Minibinder edits against a DUF302 domain-containing protein

The target was a DUF302 domain-containing protein from Planococcaceae, possibly one domain of a longer chain. Its site combined strands, helices and loops in a largely nonpolar surface with several polar side chains. The binder, a 75-residue minibinder, met it with two helices.

Target sequence: MNTYIKETTKTRNEAIQAIEISLQQAKFGVLWNFDLSAKLEEKGVQPPAPYTVLEVCKPSIAANVLNESLLAGAFLPCKIVVYEEDEVIKIAMPLPTKLMEGFDNERILTEVKEAEQQLIRCIDQAAD

Starting binder sequence: GPSGLSSEEAEAELARLEAELEALDEEAWEKFLDLKEAARRRSRSETQRAVAELEEVSDRQGEVRARIMEIRQAQ

Computed backbone of the complex, before any changes:
Amino acid sequence: MNTYIKETTKTRNEAIQAIEISLQQAKFGVLWNFDLSAKLEEKGVQPPAPYTVLEVCKPSIAANVLNESLLAGAFLPCKIVVYEEDEVIKIAMPLPTKLMEGFDNERILTEVKEAEQQLIRCIDQAAD
Amino acid sequence: GPSGLSSEEAEAELARLEAELEALDEEAWEKFLDLKEAARRRSRSETQRAVAELEEVSDRQGEVRARIMEIRQAQ
């Protein structure tokens, strides 16, 4: 599995607020909060479920990754999604280490592994 | 309540804070693009400046979000 997933008993909005707080405490910026389901409705498409995408960044880590490879910027910033599936709210993150392993660059993997471990703790805290 | 605001004052302050957060989100994205450009130029000083500026915007976003949450919980 290339994605970390955690279920929560919180509502989607409560989970978003919780994850934004834990991210701020860990010094991650939320660059974009995108309600994908609302955007689909605006475009006349019925979304399958409530779905929010957060794009998040620790600037120093992003800078270090970009200095190793500009192409790695295609996978920045990191994404965390909060969505409903089977009447359960899930907080999920595609793992940066899996997304970027193809660059075969140890310095990139070291930087994103650090970010990934911190983000997993943020997700765990938010879900609880 | 704990916020020190009446219901009408809370609604007005929330609207103002939410507008500020939207502007900060746009600024944060622009500063992230500045970081990508600084990295493209391979300038260590420009990159360090871009990191600091993005961190400053991110800190402000956190302050605004915390205030919004405080007001909503007092309602």

All structures here were predicted by computer, and every outcome was calculated from the modelled interface rather than measured.

At the start, binder helix 1 lay against target L31, C57, L76 and P77 and ran on to target A63, L66 and L70. Helix 2 reached from target P59 and S60, past V30, to E20 and I21. Each variant was a single binder edit to the incumbent, the best design so far.

D25Y, in helix 1, was predicted to strengthen binding and became the incumbent. The aspartate had only grazed target V30 and L31. The tyrosine rested against target V30 and N33 and hydrogen-bonded to target E20, while binder K36 lost its packing against target L66. The longer, uncharged side chain probably suited a surface that was partly nonpolar and partly acidic.

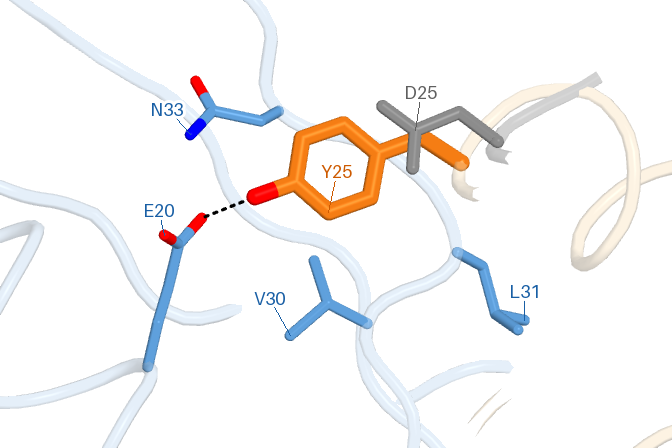
D25Y beside target E20, V30, L31 and N33, with the old side chain in gray, the new one in orange and target residues in blue. These views use one predicted model apiece and draw its polar contacts as dashes; a bond that most other predictions lack is treated as absent in the text.

The F32I variant was expected to be a far weaker binder and was dropped. From helix 1, the phenylalanine had nestled among target L31, C57, L76 and P77. With isoleucine, the complex could not be modelled reliably. A shorter, branched side chain may have been unable to fill this hydrophobic patch as the flat ring did.

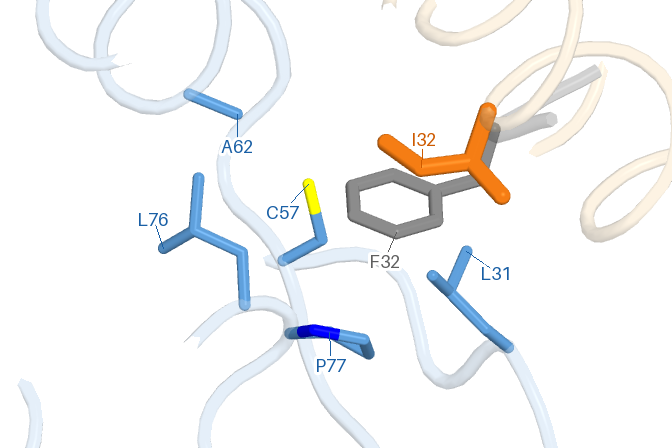
F32I with target L31, C57, A62, L76 and P77.

K36F, one turn further along, was predicted to weaken binding and was not kept. The lysine had lain just within reach of target L66 and G73, and the phenylalanine pressed against both. The added contact did not explain the loss.

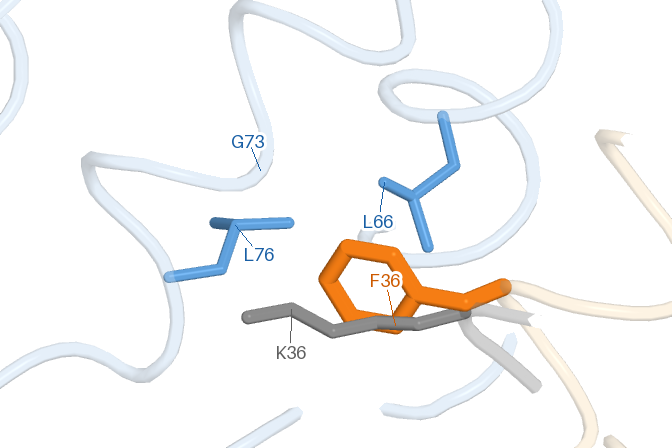
K36F with target L66, G73 and L76.

M69Y, in helix 2, left predicted binding about the same, so the incumbent stayed. The methionine had leaned on target I21, whereas the tyrosine found no consistent partner. This suggested that the contact at this end of the interface contributed little.

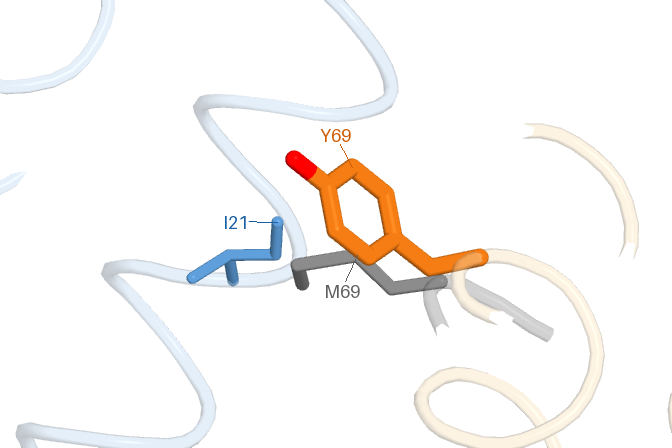
M69Y beside target I21.

With V51M, also in helix 2, the design was expected to be a weaker binder, and valine was retained. The valine had sat against target P59 and S60. Methionine kept both and reached target A63 too, so the contacts gave no clear reason for the result. Holding a long, flexible side chain in place may have cost more than it returned.

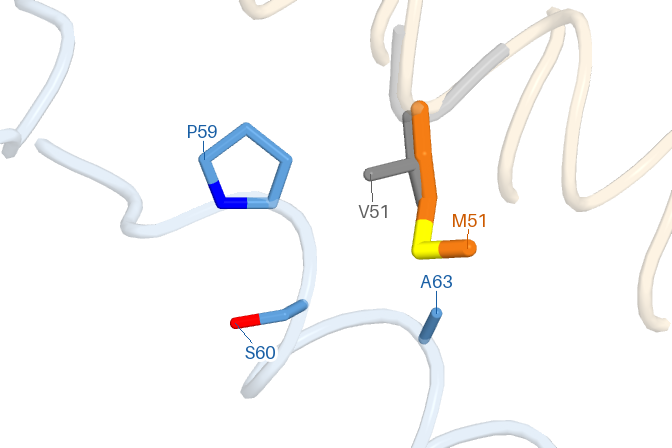
V51M with target P59, S60 and A63.

L35F, in helix 1, was predicted to weaken binding sharply and was discarded. The leucine had fitted against A62, A63 and L66 on a target helix, but the variant gave no trustworthy bound arrangement. The rigid ring was plausibly too bulky for a place where the two helices came close.

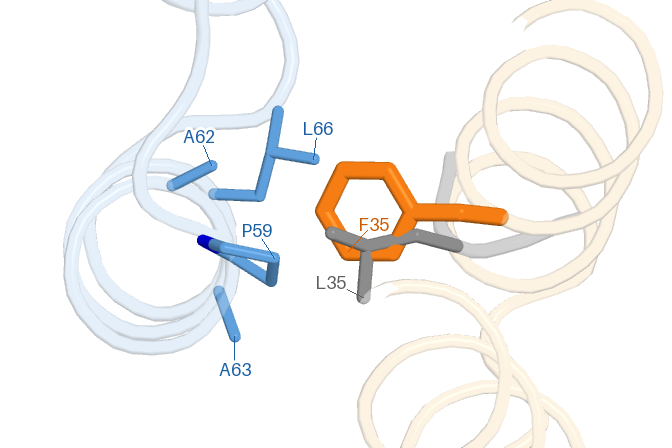
L35F with target P59, A62, A63 and L66.

F32Y made no appreciable difference to predicted binding, and phenylalanine stayed. The tyrosine preserved the contacts with target L31, C57 and P77, though not L76. Set beside the isoleucine variant, this implied that the aromatic ring was the important feature and that an added hydroxyl could be accommodated.

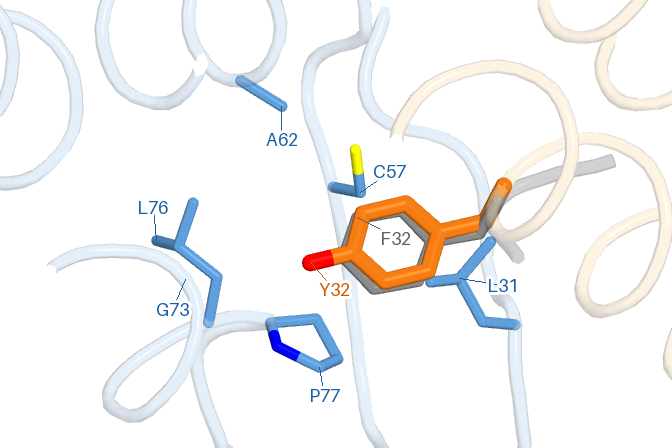
F32Y with target L31, C57, A62, G73, L76 and P77.

The Y25Q variant was expected to bind about as well as the incumbent and did not replace it. The tyrosine's hydrogen bond to target E20 and its packing against target V30 and N33 gave way to glancing contacts with those residues and L31. Elsewhere, the backbone of binder G62 gained a hydrogen bond to target Q24, and binder R65 settled against target V30. Those gains may have compensated, or part of the earlier benefit of D25Y may have come from removing a negative charge near target E20.

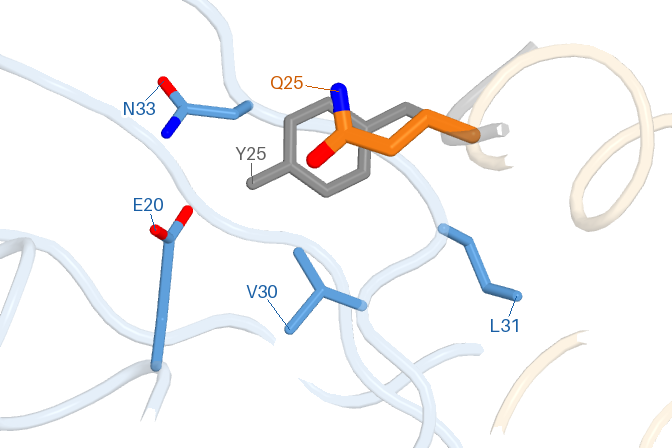
Y25Q with target E20, V30, L31 and N33.

Weaker binding was predicted for G62Y, in helix 2, and the edit was set aside. The glycine had only brushed target Q24, while the tyrosine lay against it. The new contact did not account for the decline, although a large ring here might have hindered the close approach of the helix.

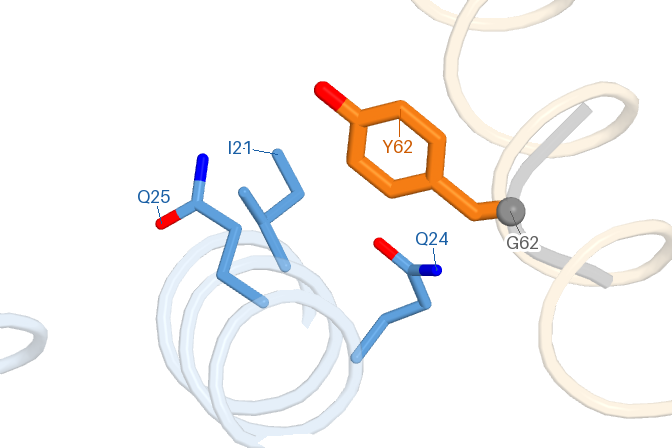
G62Y with target I21, Q24 and Q25.

R65I, in helix 2, was predicted to leave binding essentially unchanged and was not carried forward. The arginine had lain along target E20 and formed a salt bridge with it. Isoleucine gave up the charge pair but made contact with target E20 and I21. Meanwhile, binder Y25 gained a hydrogen bond to target N33, binder S58 gained one to the backbone of target F28, and binder M69 met target Q17. These additions may have offset the missing salt bridge.

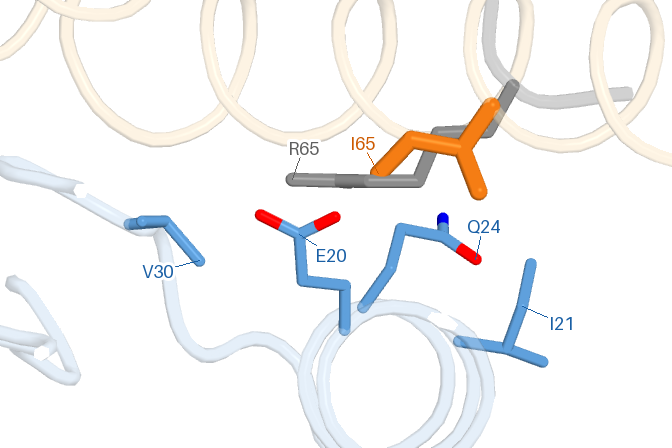
R65I with target E20, I21, Q24 and V30.

For L35I, expected binding was level with the incumbent's, so leucine remained. The side chain's partners shifted from target A62, A63 and L66 to target P59 and A63. Binder K36 regained its packing against target L66, and binder S58 hydrogen-bonded to the backbone of target F28. The position appeared to accept a different shape when the side chain stayed aliphatic and the same size.

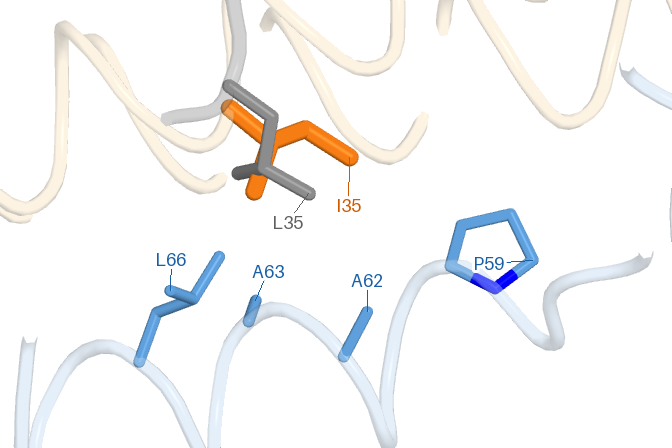
L35I with target P59, A62, A63 and L66.

L54P, in helix 2, was expected to give a much weaker binder and was rejected. Both leucine and proline touched target P59, and binder T47 picked up a contact with target A63, so the contacts alone did not explain the drop. Proline lacks the amide hydrogen needed for a helical hydrogen bond, which made strain in helix 2 a likely cause.

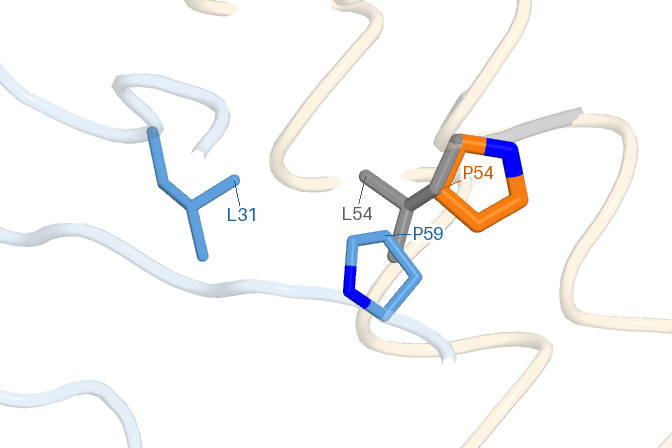
L54P with target L31 and P59.

A39P, in helix 1, was predicted to weaken binding, and the incumbent stood. The alanine had tucked against target L66, but the proline held no lasting contact. New contacts appeared between binder L35 and target P59 and between binder K36 and target L66, along with a hydrogen bond from binder R40 to the backbone of target E68. They apparently did not make up for the lost fit or for a possible distortion of the helix.

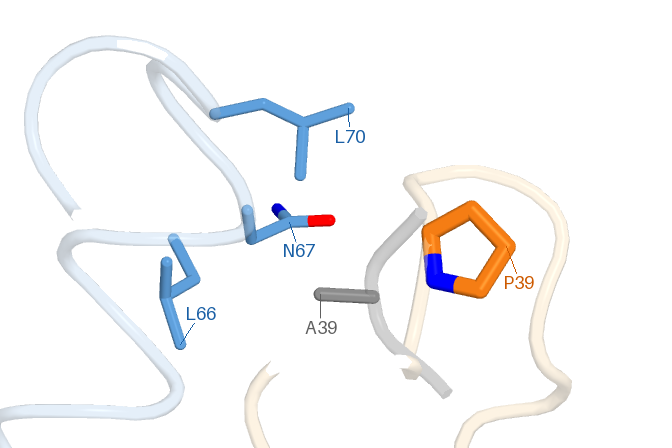
A39P with target L66, N67 and L70.

A large loss of binding was predicted for L35R, which was dropped. Where leucine had covered target A62, A63 and L66, arginine left the binder without a dependable placement. A long, charged side chain was probably a poor match for this nonpolar spot. Together with the phenylalanine and isoleucine variants, it pointed to a need for a medium-sized aliphatic residue.

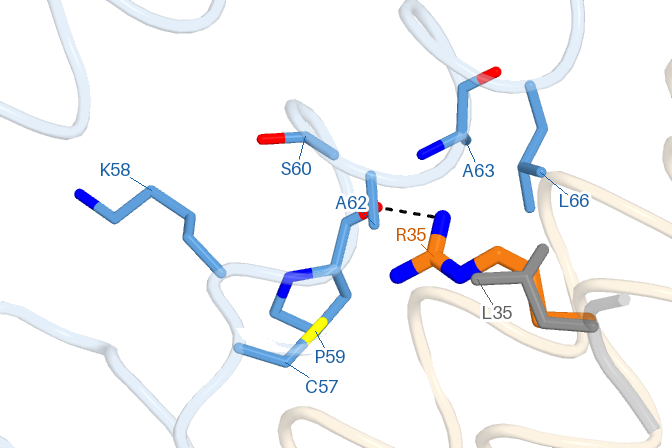
L35R with target C57, K58, P59, S60, A62, A63 and L66.

The W29R variant was expected to be a stronger binder and took over as the incumbent, with D25Y retained. In helix 1, the tryptophan had rested on target L31 and P77. Arginine let go of P77, stayed against L31 and added a hydrogen bond to that residue's backbone. It seemed to suit the target strand by offering both an aliphatic stem for the leucine side chain and a polar tip for the main chain.

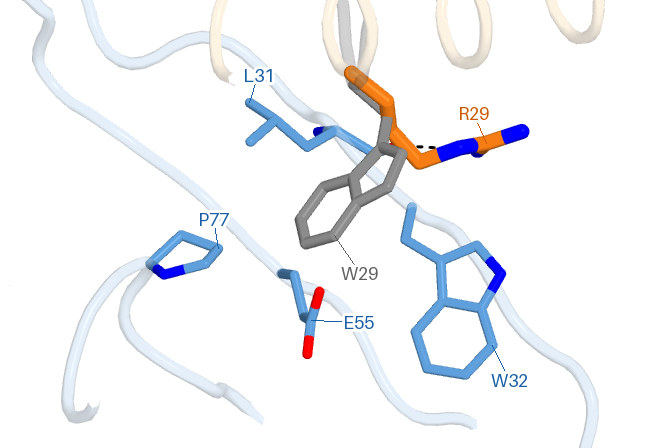
W29R with target L31, W32, E55 and P77.

A39Q was predicted to weaken binding relative to the new incumbent and was not adopted. Glutamine kept the alanine's contact with target L66, reached target N67 and hydrogen-bonded to the backbone of target A63. Binder R65 also gained a hydrogen bond to target Q24. These extra contacts left the loss unexplained, but both edits at this position were consistent with a preference for a small, helix-favoring residue.

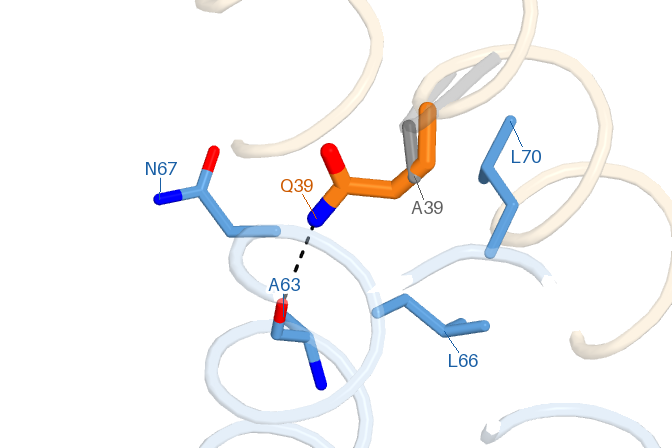
A39Q with target A63, L66, N67 and L70.

S58I, in helix 2, was predicted to strengthen binding and joined the incumbent. The serine had made only faint contact with target Q24 and G29. Isoleucine lay against target G29 and P59, and its backbone hydrogen-bonded to target Q24. That glutamine also gained hydrogen bonds to the backbone of binder G62 and to binder R65, while binder V51 lost contact with target S60. The isoleucine probably filled space over the target glycine, which has no side chain, and may have helped seat the helix against target Q24.

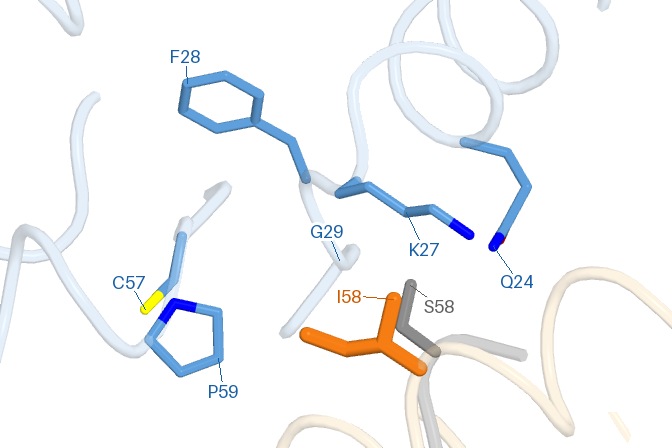
S58I with target Q24, K27, F28, G29, C57 and P59.

The best design overall was D25Y+W29R+S58I. It was expected to be a far stronger binder than the starting design, and its interface was predicted with confidence.

Final binder sequence: GPSGLSSEEAEAELARLEAELEALYEEAREKFLDLKEAARRRSRSETQRAVAELEEVIDRQGEVRARIMEIRQAQ

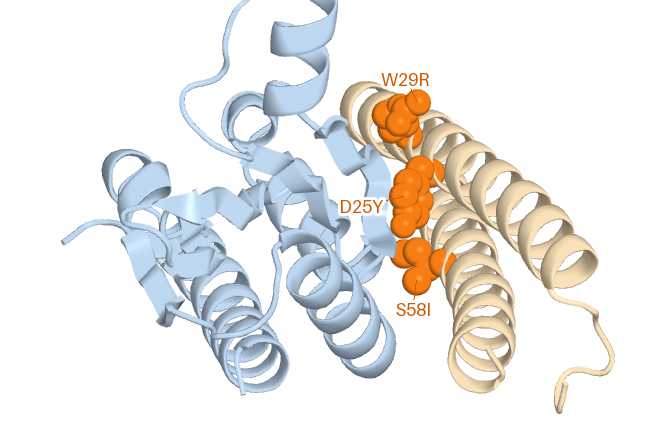
The whole final complex, with the target in pale blue, the binder in pale orange and the side chains of D25Y+W29R+S58I as orange spheres.

The predictions favored an interface built around two hydrophobic positions on binder helix 1. Position 32 called for an aromatic ring, phenylalanine or tyrosine, against target L31, C57 and P77, and position 35 called for leucine or isoleucine beside target A63. Nearby, arginine was preferred to tryptophan at binder position 29, where it met both the side chain and the backbone of target L31. At binder position 25, near target E20, tyrosine was preferred to aspartate, and glutamine did about as well as tyrosine.

On helix 2, the predictions favored compact nonpolar side chains around target P59, with isoleucine at binder position 58, valine at 51 and leucine retained at 54. Glycine at binder position 62 fared better than tyrosine beside target Q24. Binder positions 65 and 69 were more forgiving, each accepting the one substitution tried.

The changes to avoid, by these predictions, were loss of the ring at binder position 32, a ring or a long charged side chain at 35, proline within either helix, and the larger residues tried at 36, 39, 51 and 62. Each of those enlargements added contact with the target yet was expected to weaken binding, so touching more of this surface was not enough to improve a design.